Scientist: An arginine stands among leucines and alanines on a helical face of our target, an HNH endonuclease family protein from Klebsiella pneumoniae.

The target sequence is: YGSLEEDGSADPHTRDVLLLQSMLRITYTSPRTMHWITKVLRWLSVKAPRDVKHADLADLLKGYARSKVKETFSFEKDQQPQGFGISRIVFSYLDYLLLSDSSKRDFKFQFRTSIEHFYPQHPDKEQSGAVVSGSSLNLLGNLALVSVSANSKFSNSLPRAKAENFKDTIELQSPKLKRMAEITRNTNWDDQQITAHHEAMVTLLRDDVSLVEASGRSNPGR

The starting nanobody is: EVQLAESGGGLVEPGGSLRLSCAASGRTLSRDPLGWGRQAPGKQRELVATILYDGFARYVDSVKGRFTISRDNAKNTVYLQMNSLKPEDTAVYYCNARLSSPNRPPTDSWGQGTQVTVSS

Backbone model:
């Protein structure tokens, strides 16, 4: 599929479509959950081939992801899901939103089914000088979506040990987890960092809708 | 109670530049998400740019590449550098902070606004 122009450069909207399709494919892996494919096919079935633009398809796929996030994740603190109750699309879409234009070129979504507690539920040893309360452990701010093999590799290691010893693994798994590791390397990882990252991630999701509506591209057609 | 004060608006020709500033008092905003919104005549207020505590910024498509949001946590201030201004950028621009509280839902705080007019 025409992912490159004749001059060898990739069109930014083509890269977006490829990333968004791979994000949805690895998030919705069963026939019962693959409704996004049906939505794309219906959208295509009413268009002439020359009227199909990558930017419009990217908007459709983003709109699908947004609707699924809205269905499963409240922006109100007292109604937010925690721990394993957080839908995988929330993690996957955050990972997408955290990619810069240059990072989109290199990042590939991997199959990921494990919710990683960056500060572990059962740490191998107590983190010196840092305070992580039980109420912080299951916040989105302490969690990331990773593969089963990455989760096993991290085990019950403390955040600094994960950040220092598994840098390459972290970068392959999740832009969100990479950001958590960077915070840990620059400062530490306690309740303050978990809460700040949590609020930043919730704000990123909430404002994604507002930024799209402001551009005048929030017209879904139905 | 936080107070947000915008400055730097004005009249500018198409293609010109302006830098908006927003000084905050009453609360240190170093951990809070900040942003800029705008309201054109007859339209609802829309968010234009956001910046997280660590400098991660996002923009509405219509200003991407032209506007730059930044924050100076030491001065408790957020900025919007606006380049290559177009007549459609004409609006009242508002500073935004997303304030969290341990026992309450997050609330938006907005400034009084500063007028930006892009006209030949």
């Amino acid at each position: 599929y025409g992912s490159l122009e004749e001059d060898g450069s990739a069109d930014p909207h083509t890269r977006d479509v490829l990333l968004l399709q791979s994000m949805l494919r690895i998030t919705y892996t069963s026939p019962r959950t693959m409704h996004w494919i049906t939505k794309v096919l219906r959208w295509l079935s009413v268009k002439a081939p020359r009227d199909v633009k990558h930017a419009d398809l990217a908007d459709l796929l983003k709109g699908y992801a947004r609707s699924k996030v809205k269905e499963t994740f409240s922006f109100e603190k007292d109604q937010q899901p925690q721990g394993f109750g957080i839908s995988r699309i929330v993690f996957s879409y955050l990972d997408y939103l955290l990619l810069s234009d240059s990072s989109k070129r290199d990042f590939k979504f991997q199959f990921r089914t494990s919710i990683e507690h960056f500060y572990p539920q059962h740490p191998d040893k107590e983190q010196s000088g840092a305070v992580v309360s039980g109420s912080s452990l299951n916040l989105l701010g302490n969690l990331a979506l990773v593969s089963v093999s990455a989760n096993s590799k991290f085990s019950n290691s403390l955040p600094r040990a994960k950040a220092e010893n598994f840098k390459d693994t972290i970068e392959l798994q999740s832009p969100k987890l990479k950001r958590m590791a960077e915070i840990t390397r620059n400062t530490n990882w306690d309740d303050q960092q978990i809460t700040a990252h949590h609020e930043a991630m919730v704000t990123l999701l909430r404002d994604d809708v507002s930024l799209v509506e402001a551009s005048g591209r929030s017209n879904p057609g139905r | 109670e936080v107070q947000l004060a915008e400055s730097g608006g004005g009249l500018v020709e198409p293609g010109g530049s302006l830098r908006l500033s927003c000084a905050a008092s009453g609360r240190t905003l170093s951990r809070d998400p900040l942003g800029w919104g705008r309201q054109a005549p007859g339209k609802q207020r829309e968010l234009v740019a956001t910046i997280l505590y660590d400098g991660f910024a996002r923009y509405v498509d219509s200003v991407k590449g032209r506007f730059t949001i930044s924050r100076d946590n030491a001065k408790n201030t957020v900025y919007l550098q606006m380049n290559s201004l177009k007549p459609e950028d004409t609006a009242v621009y508002y500073c935004n902070a997303r304030l969290s509280s341990p026992n309450r839902p997050p609330t938006d705080s907005w400034g009084q606004g500063t007028q930006v007019t892009v006209s030949s």

Numbering is sequential along each chain. How should I read the outcomes?

Colleague: Every structure, and every gain, loss or lack of change in binding, is a computed estimate rather than a measurement. Each round makes swaps in the best nanobody so far, the reference, and is compared with it.

Scientist: What comes of R31→Y/Y53→F, in CDR1 and CDR2?

Colleague: The starting nanobody has no reliable placement, so its contacts are unknown. With these swaps predicted binding is much stronger, and they enter the reference. Y31 hydrogen-bonds to target Q192 and Q193 and rests on A196, while F53 covers target I183, A196, H197 and A200. A phenyl ring plausibly suits that largely nonpolar patch, though neither swap is isolated.

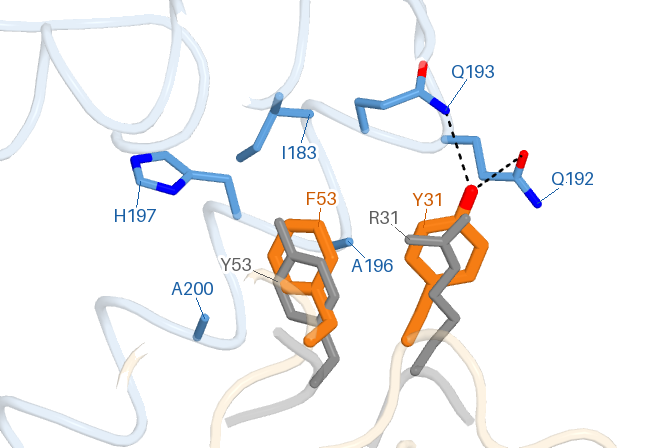
R31→Y/Y53→F, with old side chains gray and new ones orange, beside target I183, Q192, Q193, A196, H197 and A200 in blue. Here and below, any dashes link polar atoms that lie close in one sampled model; only those that persist from model to model count as bonds in the text.

Scientist: How about F56→W/R98→L?

Colleague: F56 in CDR2 lies against target L98, R179 and L204; R98 in CDR3 meets target T203 and forms a salt bridge with D207. The pair is predicted to be strongly deleterious, leaving no dependable pose. The larger ring may crowd its site, or the lost charge may matter.

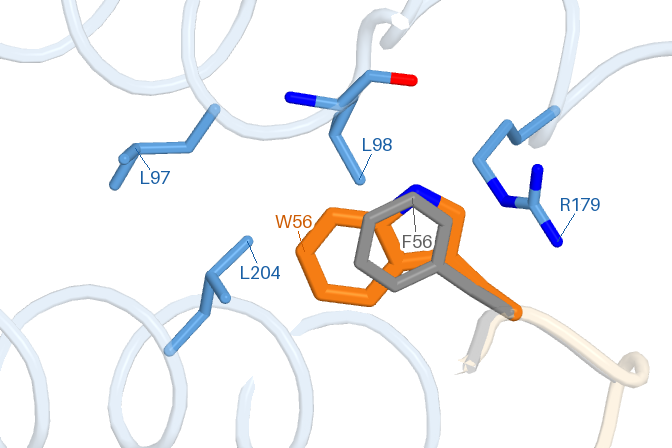
F56→W, overlaid on the reference pose, with target L97, L98, R179 and L204.

Scientist: And L52→I/D54→N, both in CDR2?

Colleague: L52 sits on target A200, and D54 pairs with that arginine, target R179, while touching I183. Predicted binding is much weaker, and the nanobody cannot be placed with confidence. Neutralizing the aspartate is a plausible cause, but isoleucine's branching near the backbone could also fit poorly.

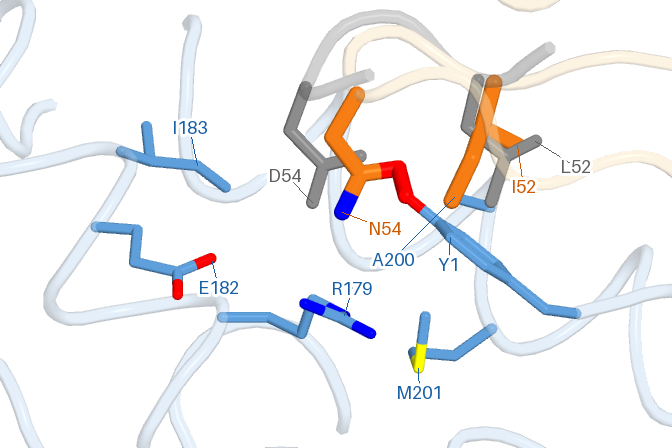
L52→I/D54→N near target R179, I183, A200 and M201.

Scientist: What does L52→R/R98→L do?

Colleague: It replaces the leucine on target A200 and the arginine paired with target D207. Predicted binding is far weaker, with no trustworthy pose. A charge on a nonpolar patch and a missing salt bridge could each contribute.

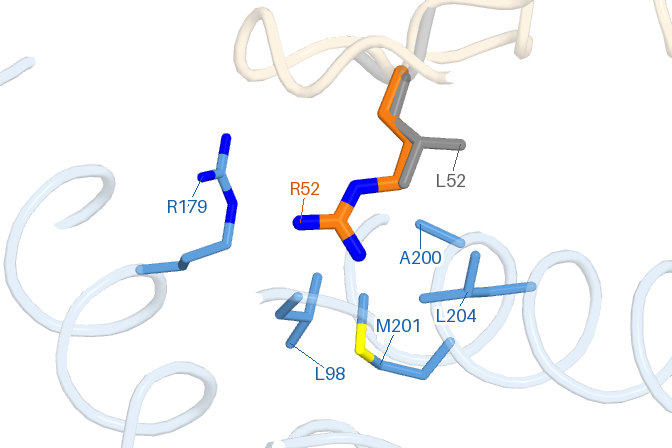
L52→R, overlaid on the reference pose, with target L98, R179, A200, M201 and L204.

Scientist: What about P106→A, in CDR3?

Colleague: P106 has no consistent contact with the target. This swap is predicted to be strongly beneficial and joins the reference. A106 only grazes target E199 and R206, and nanobody R58 loses its packing against target L204, so contacts don't explain the gain. Removing proline's backbone constraint may let the loop settle differently.

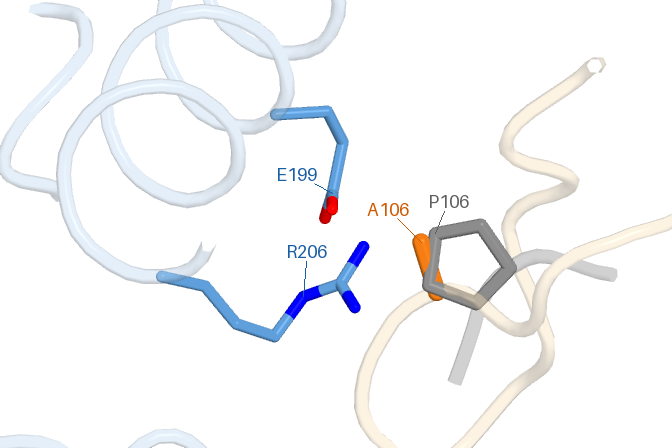
P106→A beside target E199 and R206.

Scientist: How does Y31→L/D108→A fare?

Colleague: Y31 hydrogen-bonds to target Q192 and lies on A196; D108 in CDR3 has no regular partner. Predicted binding is weaker. L31 keeps only target A196, and the nanobody shifts: F53 leaves target A196, H197 and A200, while nanobody P33, E46 and L47 meet target A200, A214 and S210, respectively. The tyrosine may help position the nanobody, though D108 could matter too.

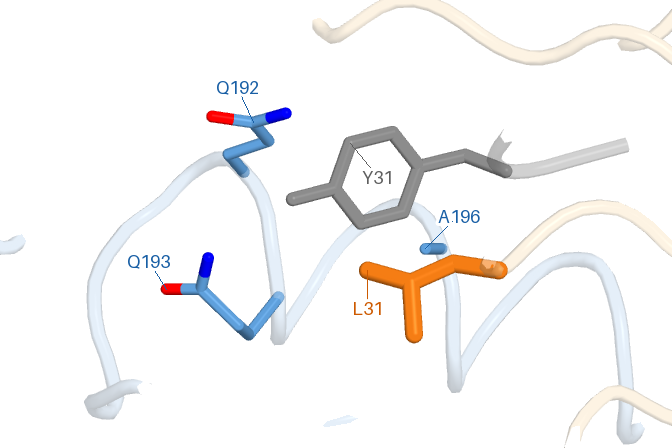
Y31→L with target Q192, Q193 and A196.

Scientist: And Y31→K/D54→S?

Colleague: These replace the ring on target Q192 and A196 and the acid paired with target R179. The combination is predicted to be highly deleterious, and no clear pose emerges. Lysine lacks the flat packing surface and serine the charge, so two anchors may go at once.

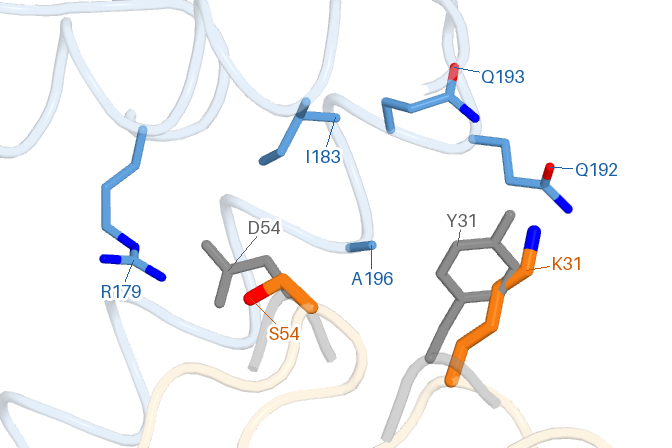
Y31→K/D54→S, overlaid on the reference pose, with target R179, I183, Q192, Q193 and A196.

Scientist: This round has F53→Y/S101→P/N103→G. What happens?

Colleague: F53 covers the patch around target A196. In CDR3, S101 makes a backbone hydrogen bond with target K77, which N103 brushes. Predicted binding is much weaker. Y53 retains only target I183, and P101 and G103 make no lasting contact. Nanobody F56 trades target L204 for L97, and R98 loses its bridge to target D207. The added hydroxyl may suit the patch poorly, or proline may distort CDR3.

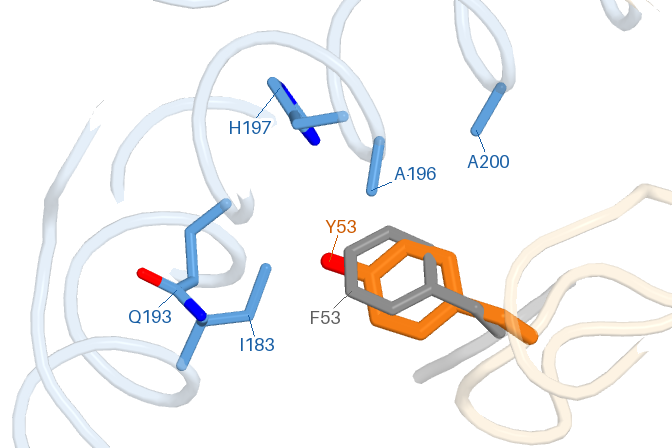
F53→Y with target I183, A196, H197 and A200.

Scientist: What follows from S101→Q/A106→W?

Colleague: S101 has that bond to target K77, and A106 skims target E199 and R206. The pair is predicted to be deleterious. Yet Q101 keeps the backbone bond, W106 leans on target R206, and nanobody S100 gains a hydrogen bond to target K77. These contacts leave the decline unexplained.

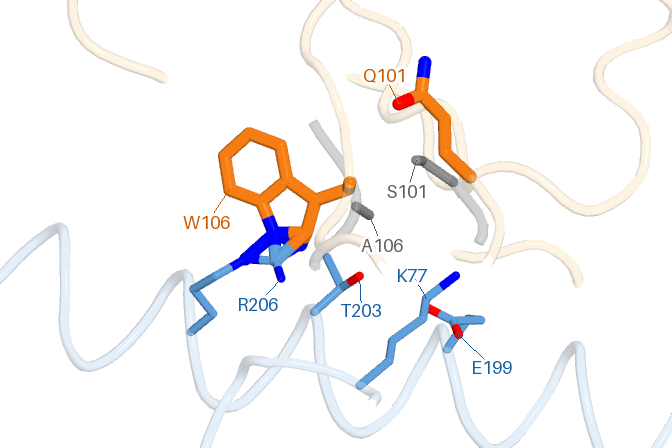
S101→Q/A106→W near target K77, E199, T203 and R206.

Scientist: And T50→A/R98→Q/R104→Y?

Colleague: T50 in CDR2 lightly touches target D207, and R104 in CDR3 does the same with target K77. R98 bridges to target D207, although it lies near the positive R206. Predicted binding is far weaker, without a credible pose. Every swap removing R98 so far has ended this way, suggesting its charge helps, but always alongside other swaps.

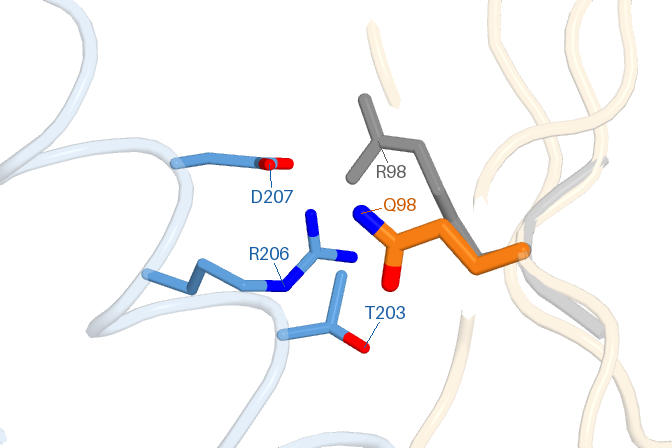
R98→Q, overlaid on the reference pose, with target T203, R206 and D207.

Scientist: Where does Y31→F/S100→T/N103→W lead?

Colleague: Y31 bonds to target Q192, S100 in CDR3 rests on target E199, and N103 just reaches target K77. Here predicted binding is weaker. F31 preserves the packing but loses the hydrogen bond, while T100 and W103 keep the old contacts. The missing hydroxyl is one possible reason, tryptophan's bulk another.

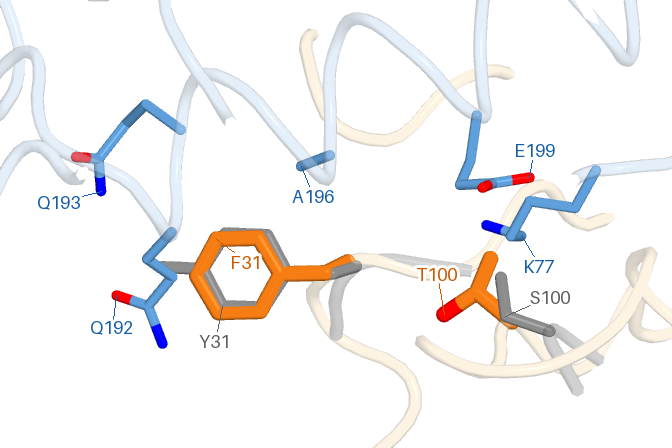
Y31→F/S100→T with target K77, Q192, Q193, A196 and E199.

Scientist: What about F53→Y/N103→R/A106→E?

Colleague: F53 sits on its patch around target A196; N103 grazes target K77, and A106 target E199 and R206. This set is predicted to be strongly deleterious. Y53 nevertheless keeps the patch, R103 still grazes target K77, and E106 gains a salt bridge with target R206. Nanobody R58 shifts its packing from target D208 to L204. The contacts offer no clear cause, though burying Y53's hydroxyl could be costly.

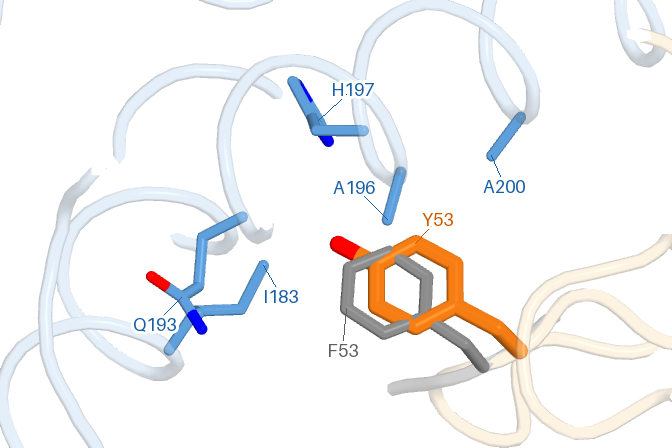
F53→Y beside target I183, Q193, A196, H197 and A200.

Scientist: How does Y31→Q/P33→S/D108→L compare?

Colleague: Y31 bonds to target Q192, P33 in CDR1 lies against target T203, and D108 lacks a stable contact. Predicted binding is weaker than the reference's. Q31 and S33 preserve the packing, but the bond to target Q192 goes, and L108 finds no partner. Losing the tyrosine may again be part of the cost.

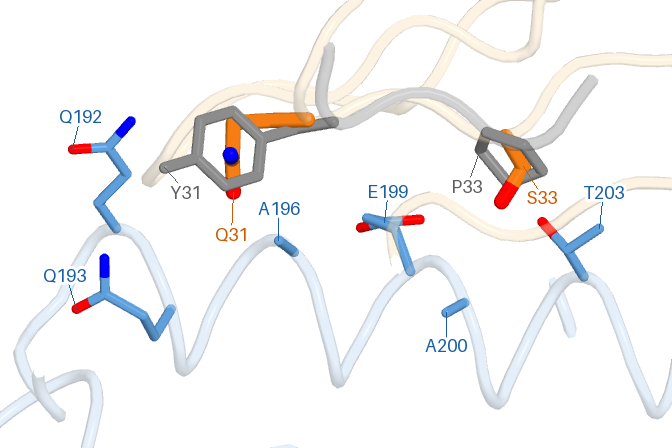
Y31→Q/P33→S near target Q192, A196, E199 and T203.

Scientist: And L52→M alone?

Colleague: L52 touches target A200. Methionine there is predicted to be deleterious, although it reaches target T203 and L204 as well. Nanobody R58 again shifts its packing from target D208 to L204. Perhaps the longer, more flexible chain costs more to hold still, or disturbs its neighbours.

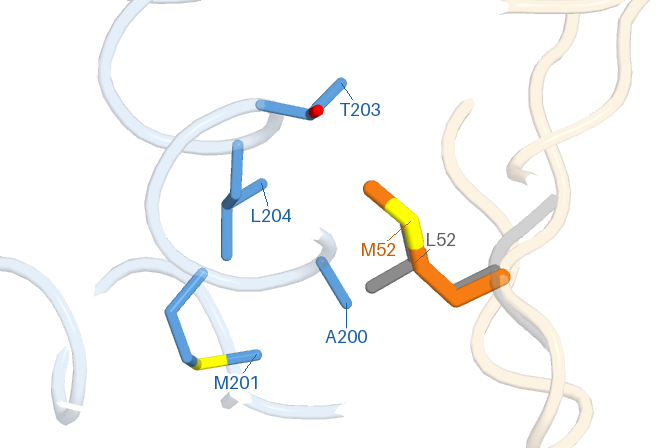
L52→M with target A200, M201, T203 and L204.

Scientist: What is the result of D54→E/S100→R/R104→D?

Colleague: D54 pairs with target R179, S100 meets target E199, and R104 brushes target K77. Predicted binding is much weaker, and the placement becomes uncertain. Each new charge looks complementary on paper, so geometry may be the problem: glutamate could be too long for position 54, or CDR3 could rearrange.

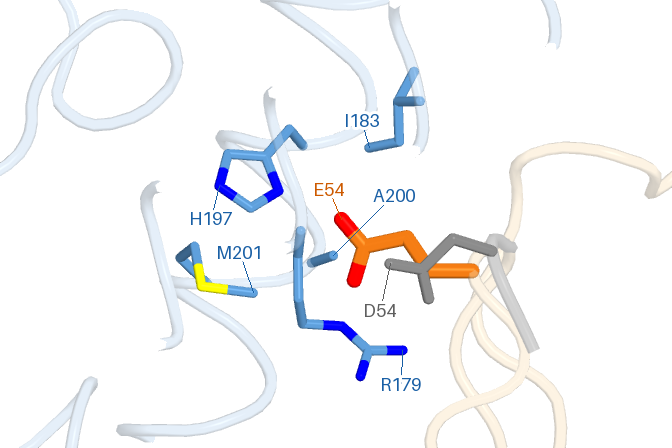
D54→E near target R179, I183 and H197.

Scientist: And Y31→R/F56→T?

Colleague: Y31 lies on target Q192 and A196, and F56 on target L98, R179 and L204. Replacing both is predicted to be highly deleterious, with no reliable pose. Threonine probably cannot fill the ring's space, and position 31 returns to the arginine of the poorly placed starting design.

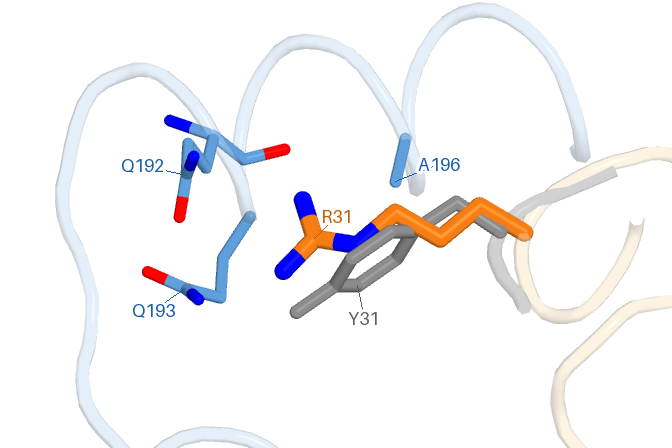
Y31→R with target Q192, Q193 and A196.

Scientist: What happens with P33→N/S100→V/N103→G?

Colleague: P33 rests on target T203, S100 on target E199, and N103 skims target K77. Predicted binding is stronger, and this becomes the reference. N33 hydrogen-bonds to the backbone of target E199 and packs against A200 and T203. V100 spans target T195 and E199, while G103 still skims target K77. Nanobody L52, R58 and P102 gain packing on target T203, L204 and T195, respectively, although the hydrogen bonds from Y31 to target Q192 and S101 to target K77 disappear. A closer fit along the helix probably outweighs those losses, but no single swap can take the credit.

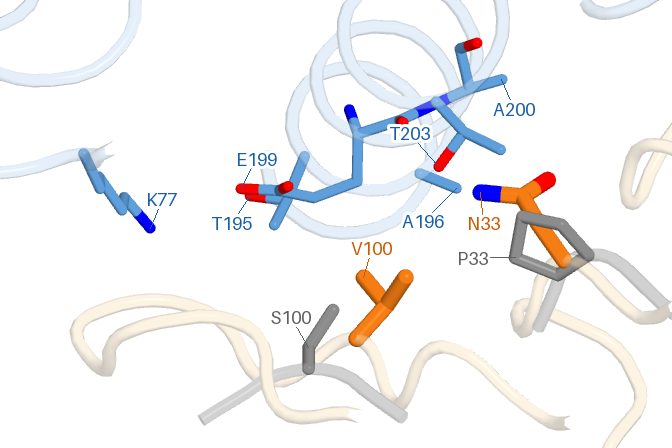
P33→N/S100→V beside target T195, E199, A200 and T203.

Scientist: Which design comes out best overall?

Colleague: The one carrying R31→Y/P33→N/Y53→F/S100→V/N103→G/P106→A. Its predicted binding is much stronger than at the start, and its interface is modelled with confidence.

Its sequence is: EVQLAESGGGLVEPGGSLRLSCAASGRTLSYDNLGWGRQAPGKQRELVATILFDGFARYVDSVKGRFTISRDNAKNTVYLQMNSLKPEDTAVYYCNARLVSPGRPATDSWGQGTQVTVSS

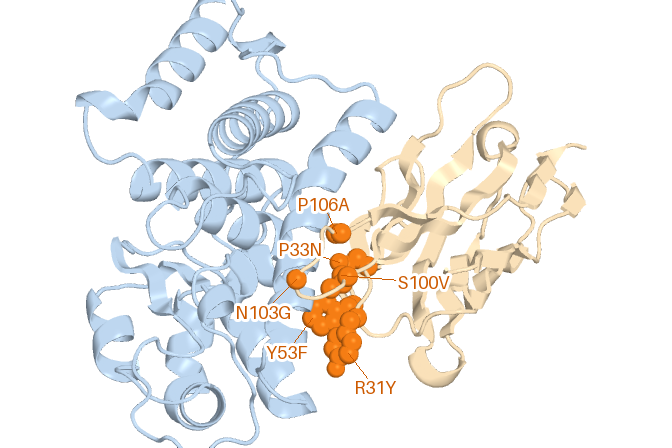
The final complex, with the target pale blue, the nanobody pale orange and side chains that differ from the start as orange spheres.

Scientist: So what does this target want from a binder?

Colleague: The predictions favor nonpolar cover along its helical face: phenylalanine at nanobody position 53 over target A196 and A200, leucine at 52 beside it, and phenylalanine at 56 against target L98 and L204. Around these they favor tyrosine at 31, bonding to target Q193, and alanine over proline at 106. Asparagine at 33, valine at 100 and glycine at 103 are favored as a group.

Matched charges border the modelled interface. Nanobody D54 pairs with target R179, R58 with target D208, K64 with target D101, and D108 with target R206. R98 also appears worth keeping, although in the final model it packs against target T203 and R206 without a clear salt bridge.

The predictions argue against methionine at 52 and, less certainly because those swaps come in combinations, against a hydroxyl at 53 or replacing Y31, D54, F56 or R98. They favor side chains that fit this surface over ones that merely reach more of it.